# Shaping a minibinder for a HicB-like antitoxin

A phenylalanine sits on a strand of the target, a HicB-like antitoxin domain-containing protein from Christensenella, beside a helix that mixes acidic and hydrophobic side chains. An 88-residue helical minibinder lies across both. Every structure and outcome here is computed, not measured.

Target: MCKYSYPAVFKKEHTLYIGHFPDLDCPIAFGHSFEDAYEMAEEELLLLLYDREAGHKSIPHPTPAGKIAEEQGNIVLVIMIDTQTVSGP

Starting binder: SRAERLLREAKQLIKEIDELERLVDEGKTSADELIDMLADIMKRFFKLLLQVMQLSKEDRKKVKAEIDQIRRMQAKVFMKILEYRRRQ

Predicted starting complex, target first:
């Protein structure tokens, strides 16, 4: 299975955007804009899942975004990636 | 070799994260600048990871310890920068 979707939770702390994946052990994503934090999260998701596929490791089931509680200022978004975009011969 | 080049790059990133942590502890560099420095390190780390994943299984093992160390250090340093920012 090459396409994956996981919810990510973003918050703004002062002028810094911070994102993480509740279901995965990705590093914390961050940036001075939402777009930068989102792009970092997207890259982290891609690399983590590609590595798990390549190692034939288990891939956690995503929590449905609707079950993740929104709190003050948090934004819950589903990030989709395709591990086939990590091409190599 | 490619694996040796990537290992050197990983060790360079470790040195840079270590220096960044020292700058956080010194308290003389702005939080925004520290965030920018860490973001640049992370961007270079992701490019490194992509290349490491193209190595043979044997060669990937040669850089695994350094990769794991970078992940631990960046997580630690990020939290230190956040704490530092909150005190400003």
């Amino acid at each position: 299975m090459c396409k994956y979707s996981y919810p990510a939770v973003f918050k703004k702390e002062h002028t810094l955007y911070i994102g993480h994946f509740p279901d995965l052990d990705c590093p914390i994503a961050f940036g001075h804009s939402f777009e930068d934090a989102y792009e970092m999260a997207e890259e982290e998701l891609l690399l983590l899942l590609y590595d798990r596929e390549a190692g034939h490791k288990s891939i956690p089931h995503p929590t449905p975004a609707g079950k993740i509680a929104e709190e003050q200022g948090n934004i819950v978004l589903v990030i989709m990636i395709d591990t086939q975009t990590v091409s190599g011969p | 070799s490619r694996a040796e080049r990537l290992l050197r790059e990983a060790k360079q990133l470790i040195k840079e994260i270590d220096e960044l942590e020292r700058l956080v502890d010194e308290g003389k560099t702005s939080a925004d600048e520290l965030i920018d420095m860490l973001a640049d390190i992370m961007k270079r780390f992701f490019k490194l990871l992509l290349q490491v994943m193209q190595l043979s299984k044997e060669d990937r093992k040669k850089v695994k310890a350094e990769i794991d160390q970078i992940r631990r250090m960046q997580a630690k340093v990020f939290m230190k920068i956040l704490e530092y920012r909150r005190r400003q």

Each trial alters the parent, meaning the best design so far, and is compared with it. Changed residues belong to the binder, and the residues they touch belong to the target.

## Trial 1: L38K

Problem: Leu38, on the binder's second helix, rests against the target's Phe30. What does lysine do here?

Solution: Computed binding drops sharply, and no reliable complex emerges. Burying a charge against an aromatic ring is probably costly.

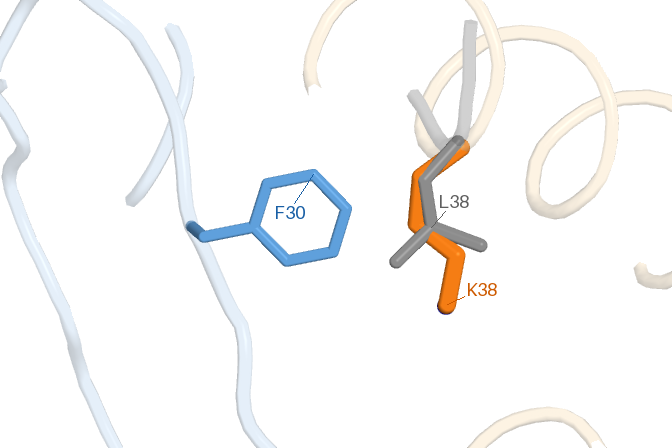
L38K beside Phe30, with the old side chain gray, the new one orange and target residues blue. Only one of the repeated predictions is pictured each time, with dashes for its possible hydrogen bonds; the text goes by what most predictions agree on, which may be fewer bonds.

## Trial 2: L50F

Problem: Leu50, further along that helix, contacts Leu47. How does an aromatic ring compare?

Solution: Predicted binding is essentially unchanged, so the parent stays. Phe50 also reaches Leu46 and Val86, suggesting room for bulk but little reward.

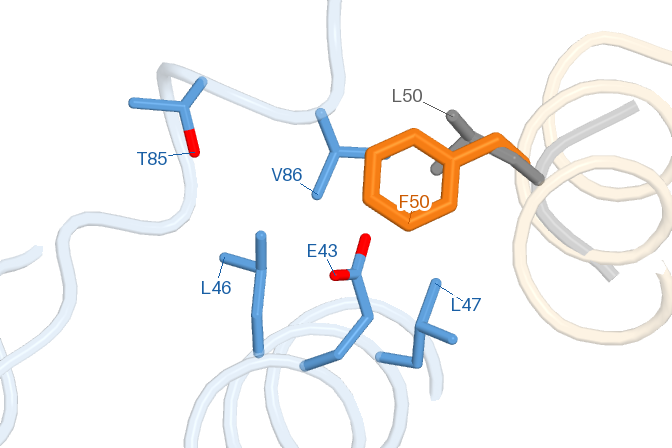
L50F with target Glu43, Leu46, Leu47, Thr85 and Val86.

## Trial 3: L38H/F78Y/R86Y

Problem: Leu38 meets Phe30. On the third helix, Phe78 nestles among Leu16, Ile18, Ile28 and Phe30, and Arg86 pairs with Glu13. What follows from replacing all three?

Solution: The modelled interaction gets far weaker, with no dependable pose. Added polarity in a greasy patch or the lost salt bridge could each be responsible.

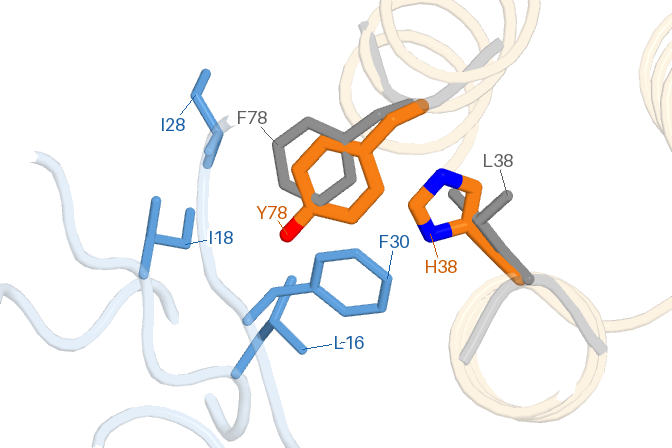
F78Y and L38H, laid onto the parent's pose, with target Leu16, Ile18, Ile28 and Phe30.

## Trial 4: F78E

Problem: Phe78 covers Leu16, Ile18, Ile28 and Phe30. How does glutamate fare there?

Solution: Predicted binding is greatly reduced, and the binder's placement becomes uncertain. These nonpolar strand residues likely cannot compensate a carboxylate for losing water.

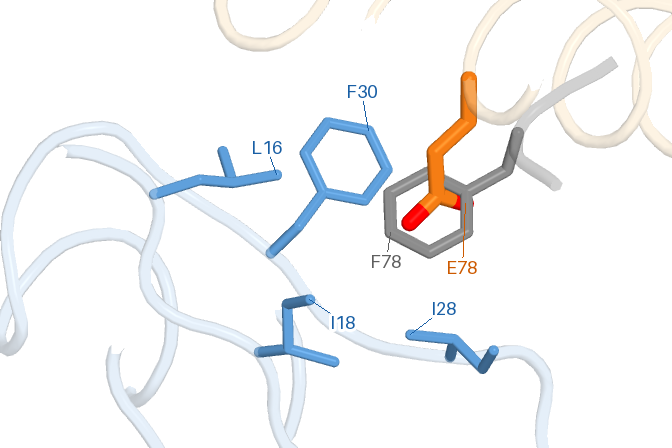
F78E with target Leu16, Ile18, Ile28 and Phe30.

## Trial 5: M53K

Problem: Met53, on the second helix, lies against Leu47, Tyr50 and Asp51. Does lysine suit this mixed surface?

Solution: Computed binding falls steeply, leaving no trustworthy pose. Despite the nearby acid, the position seems to need hydrophobic packing.

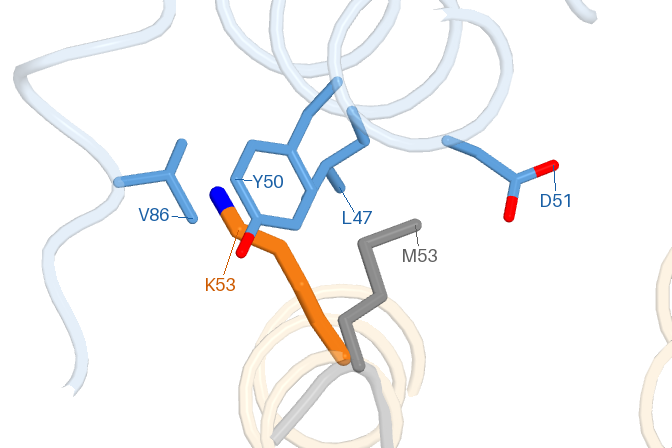
M53K, laid onto the parent's pose, with target Leu47, Tyr50, Asp51 and Val86.

## Trial 6: Q74R

Problem: Gln74, on the third helix, only grazes Pro27. What does arginine do?

Solution: The modelled interaction gets stronger, and this becomes the parent. Arg74 forms a salt bridge with Glu44, the likely source of the gain. Binder Lys43 also pairs with target Glu39, while binder Phe46 leaves Met40 and Glu44.

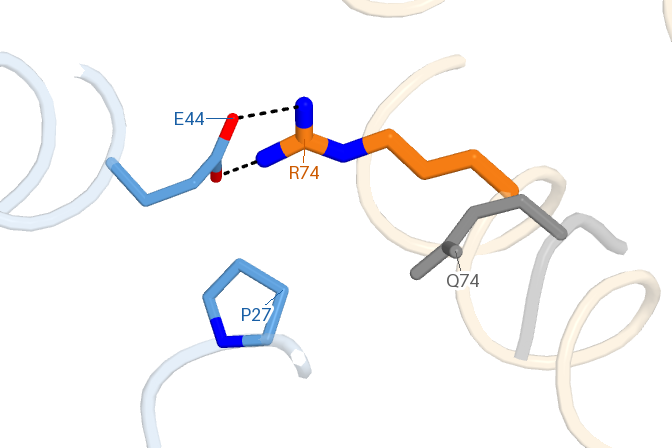
Q74R with target Pro27 and Glu44.

## Trial 7: Q51G

Problem: Gln51, on the second helix, has no lasting target contact. Does removing its side chain matter?

Solution: Computed binding holds level, and the parent stays. Gly51 makes no steady contact either, which probably explains the indifference.

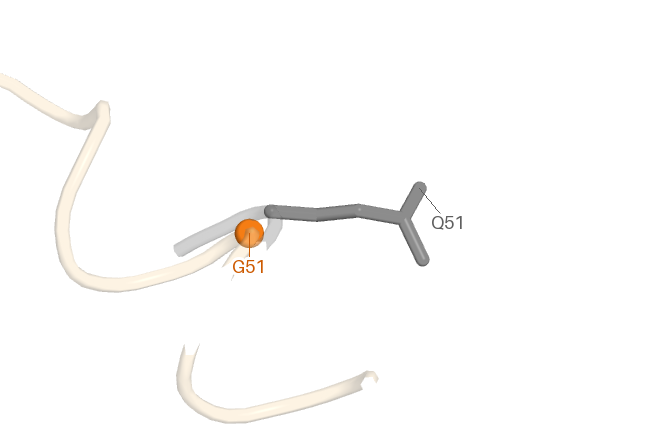
Q51G, with no target residue close enough to draw.

## Trial 8: R74E

Problem: Arg74 pairs with Glu44. What happens when its charge is reversed?

Solution: Predicted binding is reduced. Glu74 finds no steady partner, as expected of an acid facing another acid. A new backbone hydrogen bond between binder Asp32 and target His32 does not compensate.

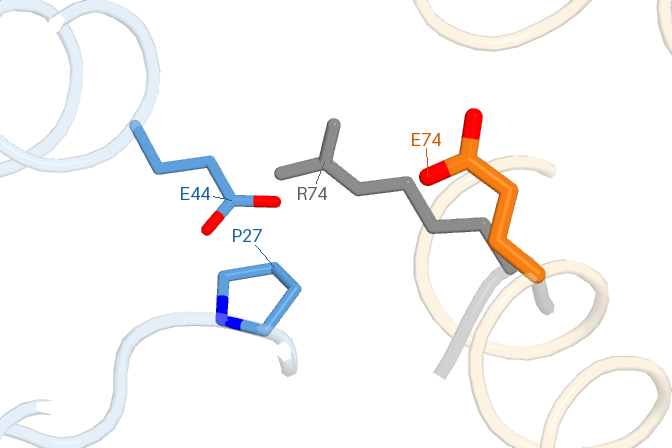
R74E with target Pro27 and Glu44.

## Trial 9: F46G/R71E/R74A

Problem: Phe46, on the second helix, covers Glu43, Leu46 and Leu47. Arg71, on the third, skims Leu47 and Asp51, and Arg74 pairs with Glu44. What do these replacements do together?

Solution: Computed binding plunges, and no convincing complex forms. Lost packing, a lost salt bridge and an acid near Asp51 may all contribute.

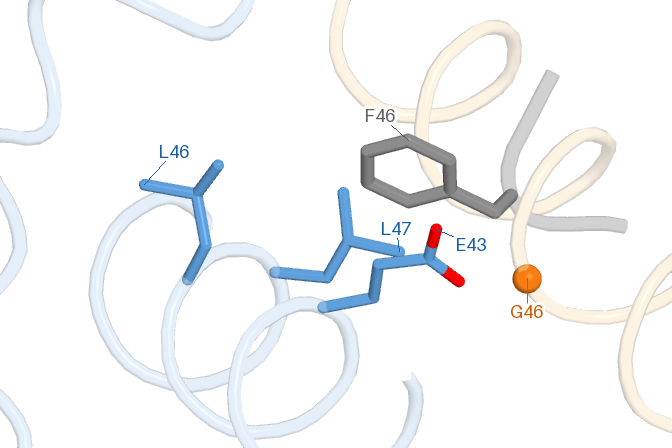
F46G with target Glu43, Leu46 and Leu47.

## Trial 10: M42K

Problem: Met42, on the second helix, touches Phe30, Met40 and Glu44. How does lysine compare?

Solution: The modelled interaction gets weaker. Lys42 keeps Phe30 and Met40, pairs with Glu44 and hydrogen-bonds to Ile28's backbone, but binder Ala39 loses Phe30. The new bonds may not repay the cost of burying a charge.

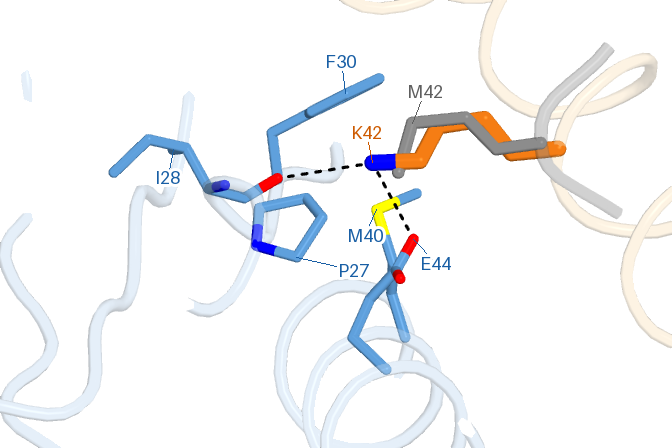
M42K with target Ile28, Phe30, Met40 and Glu44.

## Trial 11: R74K

Problem: Arg74 bridges to Glu44. Is lysine any different?

Solution: Predicted binding is about the same, so arginine stays. Lys74 preserves the bridge, suggesting that positive charge matters more than the group carrying it.

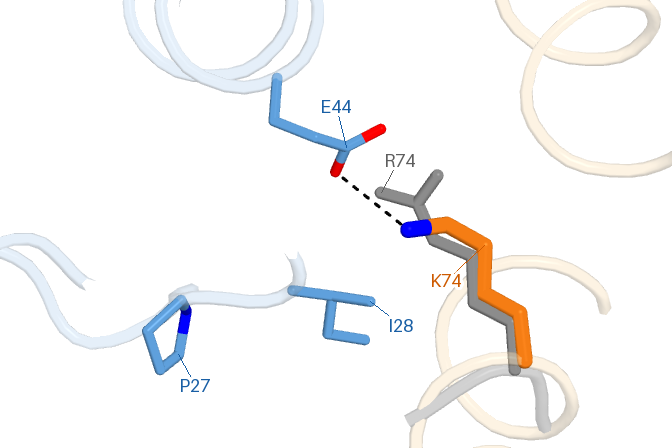
R74K with target Pro27, Ile28 and Glu44.

## Trial 12: R85E

Problem: Arg85, near the end of the third helix, hydrogen-bonds to Thr15 and Glu13's backbone. What does glutamate do?

Solution: Computed binding goes down. Glu85 only brushes the stretch from Glu13 to Leu16. It cannot donate those hydrogen bonds, and Glu13 may repel it.

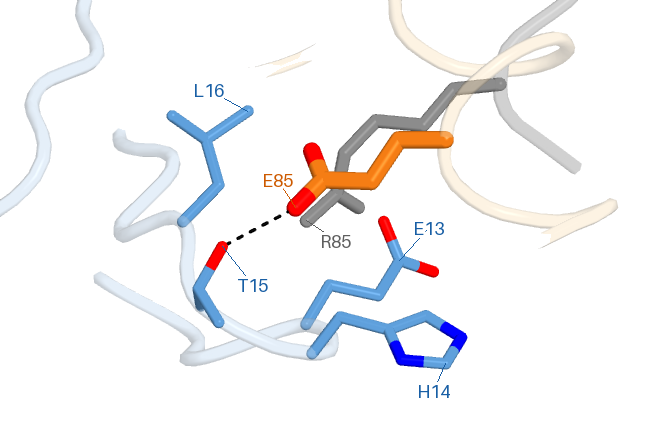
R85E with target Glu13, His14, Thr15 and Leu16.

## Trial 13: F46Y

Problem: Phe46 rests on Glu43, Leu46 and Leu47. What difference does a hydroxyl make?

Solution: Predicted binding is improved, and Tyr46 is carried forward. It lies against Met40, Glu43, Glu44 and Leu47 and hydrogen-bonds to Glu44, so a polar-tipped ring apparently suits this mixed surface. The gain comes even though binder Lys43 loses its salt bridge.

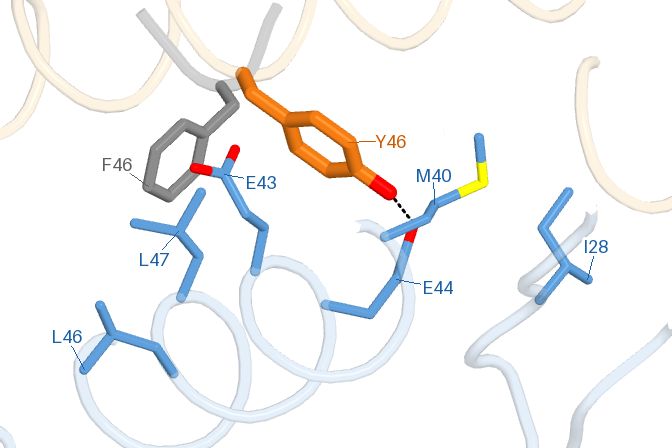
F46Y with target Met40, Glu43, Glu44, Leu46 and Leu47.

## Trial 14: L50A

Problem: Leu50 now makes only glancing contact with Leu47. What happens with alanine?

Solution: The modelled interaction weakens. Ala50 has no steady contact, and binder Met42 and Arg74 both lose Ile28. Bulk here may help seat the binder, though Leu50's own contacts hardly explain the loss.

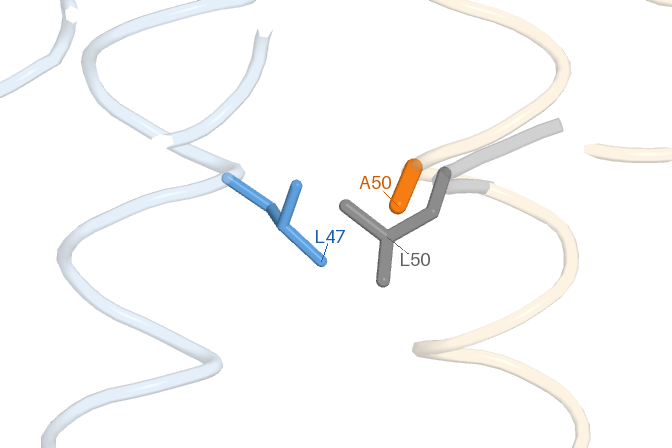
L50A beside target Leu47.

## Trial 15: R85M

Problem: Arg85 hydrogen-bonds to Thr15 and Glu13's backbone and leans on Leu16. How does methionine fare?

Solution: Computed binding barely moves, and the parent stays. Met85 keeps only Leu16, while binder Asp32 and Ile35 gain target His32. The hydrogen bonds seem dispensable, so glutamate's earlier penalty may reflect its charge or lack of packing.

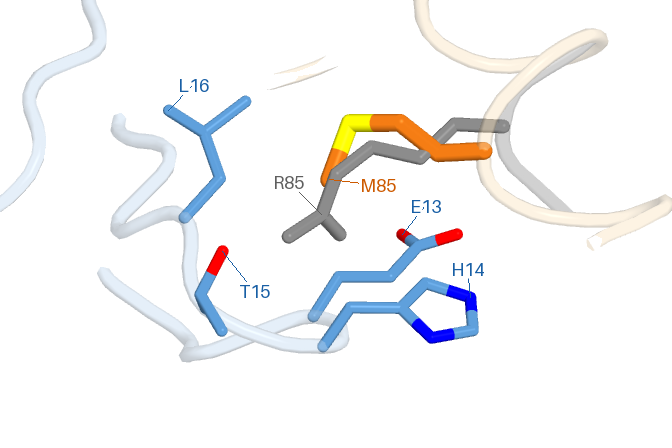
R85M with target Glu13, His14, Thr15 and Leu16.

## Trial 16: L38F/L50I/R86I

Problem: Leu38 contacts Phe30, Leu50 skims Leu47, and Arg86 pairs with Glu13 close to Lys11. What do three hydrophobic replacements do?

Solution: Predicted binding is much reduced, with no credible pose. Crowding at Phe30, altered shape at binder position 50 and the lost salt bridge are all possible causes.

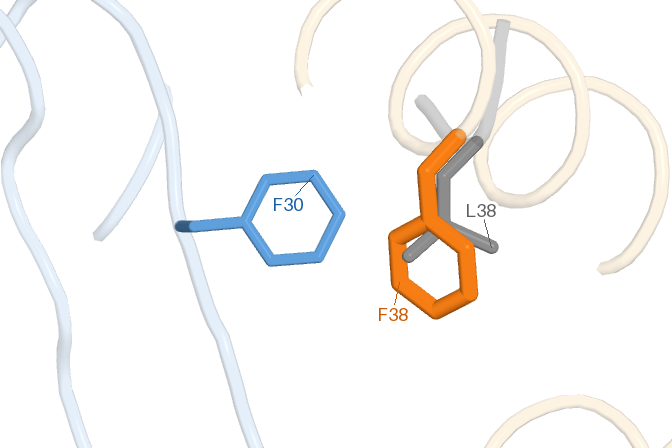
L38F beside target Phe30.

## Trial 17: L38F/A39R/F78Q

Problem: Leu38 and Ala39 both touch Phe30, and Phe78 covers Ile18, Ile28 and Phe30. How does this combination fare?

Solution: The modelled interaction gets much weaker, and the binder shifts. Phe38 and Arg39 contact Phe30 and Met40, Arg39 pairs with Asp36 and Glu43, and Gln78 hydrogen-bonds to Ile28's backbone. However, Ile18 slips from position 78, and binder Met42 loses Ile28, Phe30 and Met40. The new contacts probably cannot replace the original hydrophobic fit.

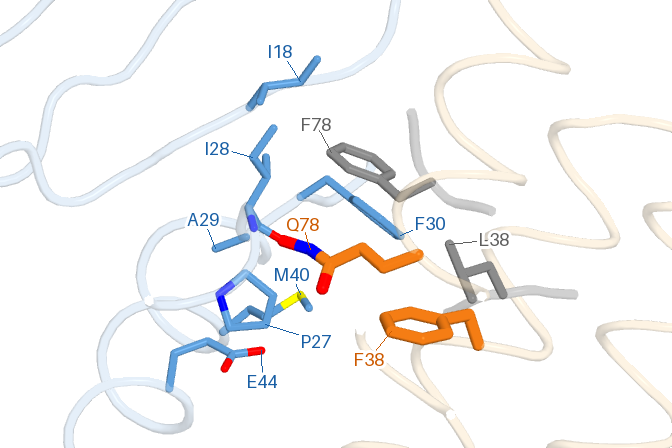
F78Q and L38F with target Ile18, Ile28, Phe30 and Met40.

## Trial 18: L48Y/Q54Y/K64Q

Problem: On the second helix, Leu48 has no steady contact and Gln54 grazes Val86. Lys64, on the third, sits near the target's like-charged Lys57. What results from changing all three?

Solution: Computed binding goes up, and all three changes are kept. Tyr48 has no steady contact, Tyr54 lies on Gly88 and Pro89, and Gln64 just brushes Lys57. Binder Asp68 and Arg71 gain salt bridges to target Lys57 and Asp51, respectively. Added packing and relieved repulsion are plausible reasons, but no change is tested alone.

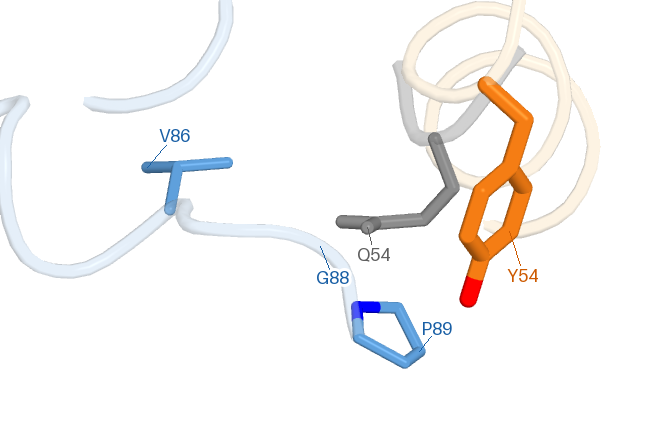
Q54Y with target Val86, Gly88 and Pro89.

## Trial 19: R72V/R74H/F78M

Problem: On the third helix, Arg72 skims Cys26, Arg74 pairs with Glu44, and Phe78 covers Ile18, Ile28 and Phe30. What do these replacements do?

Solution: Predicted binding is sharply reduced, and no reliable pose remains. Mostly neutral histidine may forfeit the bridge and methionine may fill the patch poorly, but their effects cannot be separated from valine's.

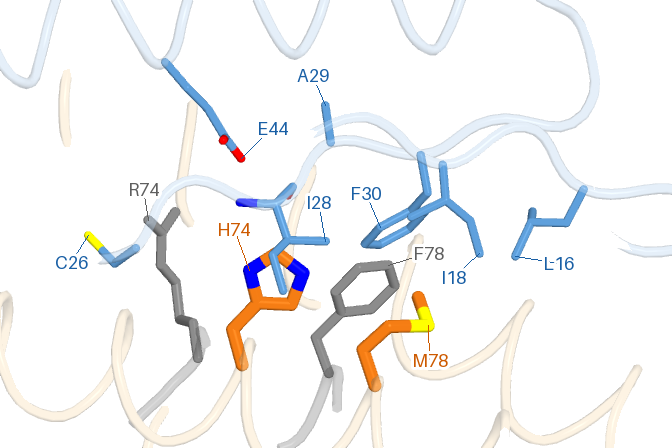
F78M and R74H with target Ile18, Ile28, Phe30 and Glu44.

## What this target wants

The best design comes from trial 18 and carries F46Y/L48Y/Q54Y/K64Q/Q74R. Its predicted binding is far stronger than the starting binder's, with a confidently modelled interface.

Final binder: SRAERLLREAKQLIKEIDELERLVDEGKTSADELIDMLADIMKRFYKYLLQVMYLSKEDRKKVQAEIDQIRRMRAKVFMKILEYRRRQ

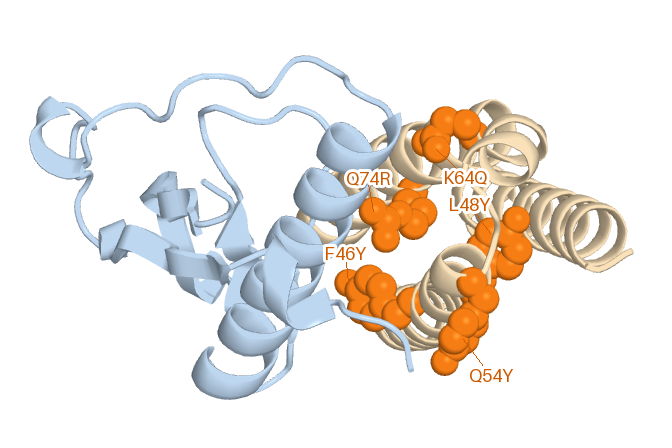
The final complex, with the target pale blue, the binder pale orange and side chains that differ from the start as orange spheres.

The predictions favor a hydrophobic center around the target's Phe30, Leu16, Ile18 and Ile28, covered by binder Ile35, Leu38, Ala39, Met42, Phe78 and Leu82. Along the target's helix, they favor tyrosine at binder position 46, a bulky nonpolar residue at 50 and methionine at 53. Arginine or lysine at 74 complements target Glu44.

At the edges, binder position 85 accepts arginine or methionine. Tyr54 and Gln64 are favored only as part of a group, and the salt bridges from binder Asp68, Arg71 and Arg86 are never tested alone.

The predictions argue against lysine at binder positions 38, 42 and 53, glutamate at 74, 78 and 85, and shrinking position 50 to alanine. Polar bonds appear most useful when they leave the hydrophobic packing intact.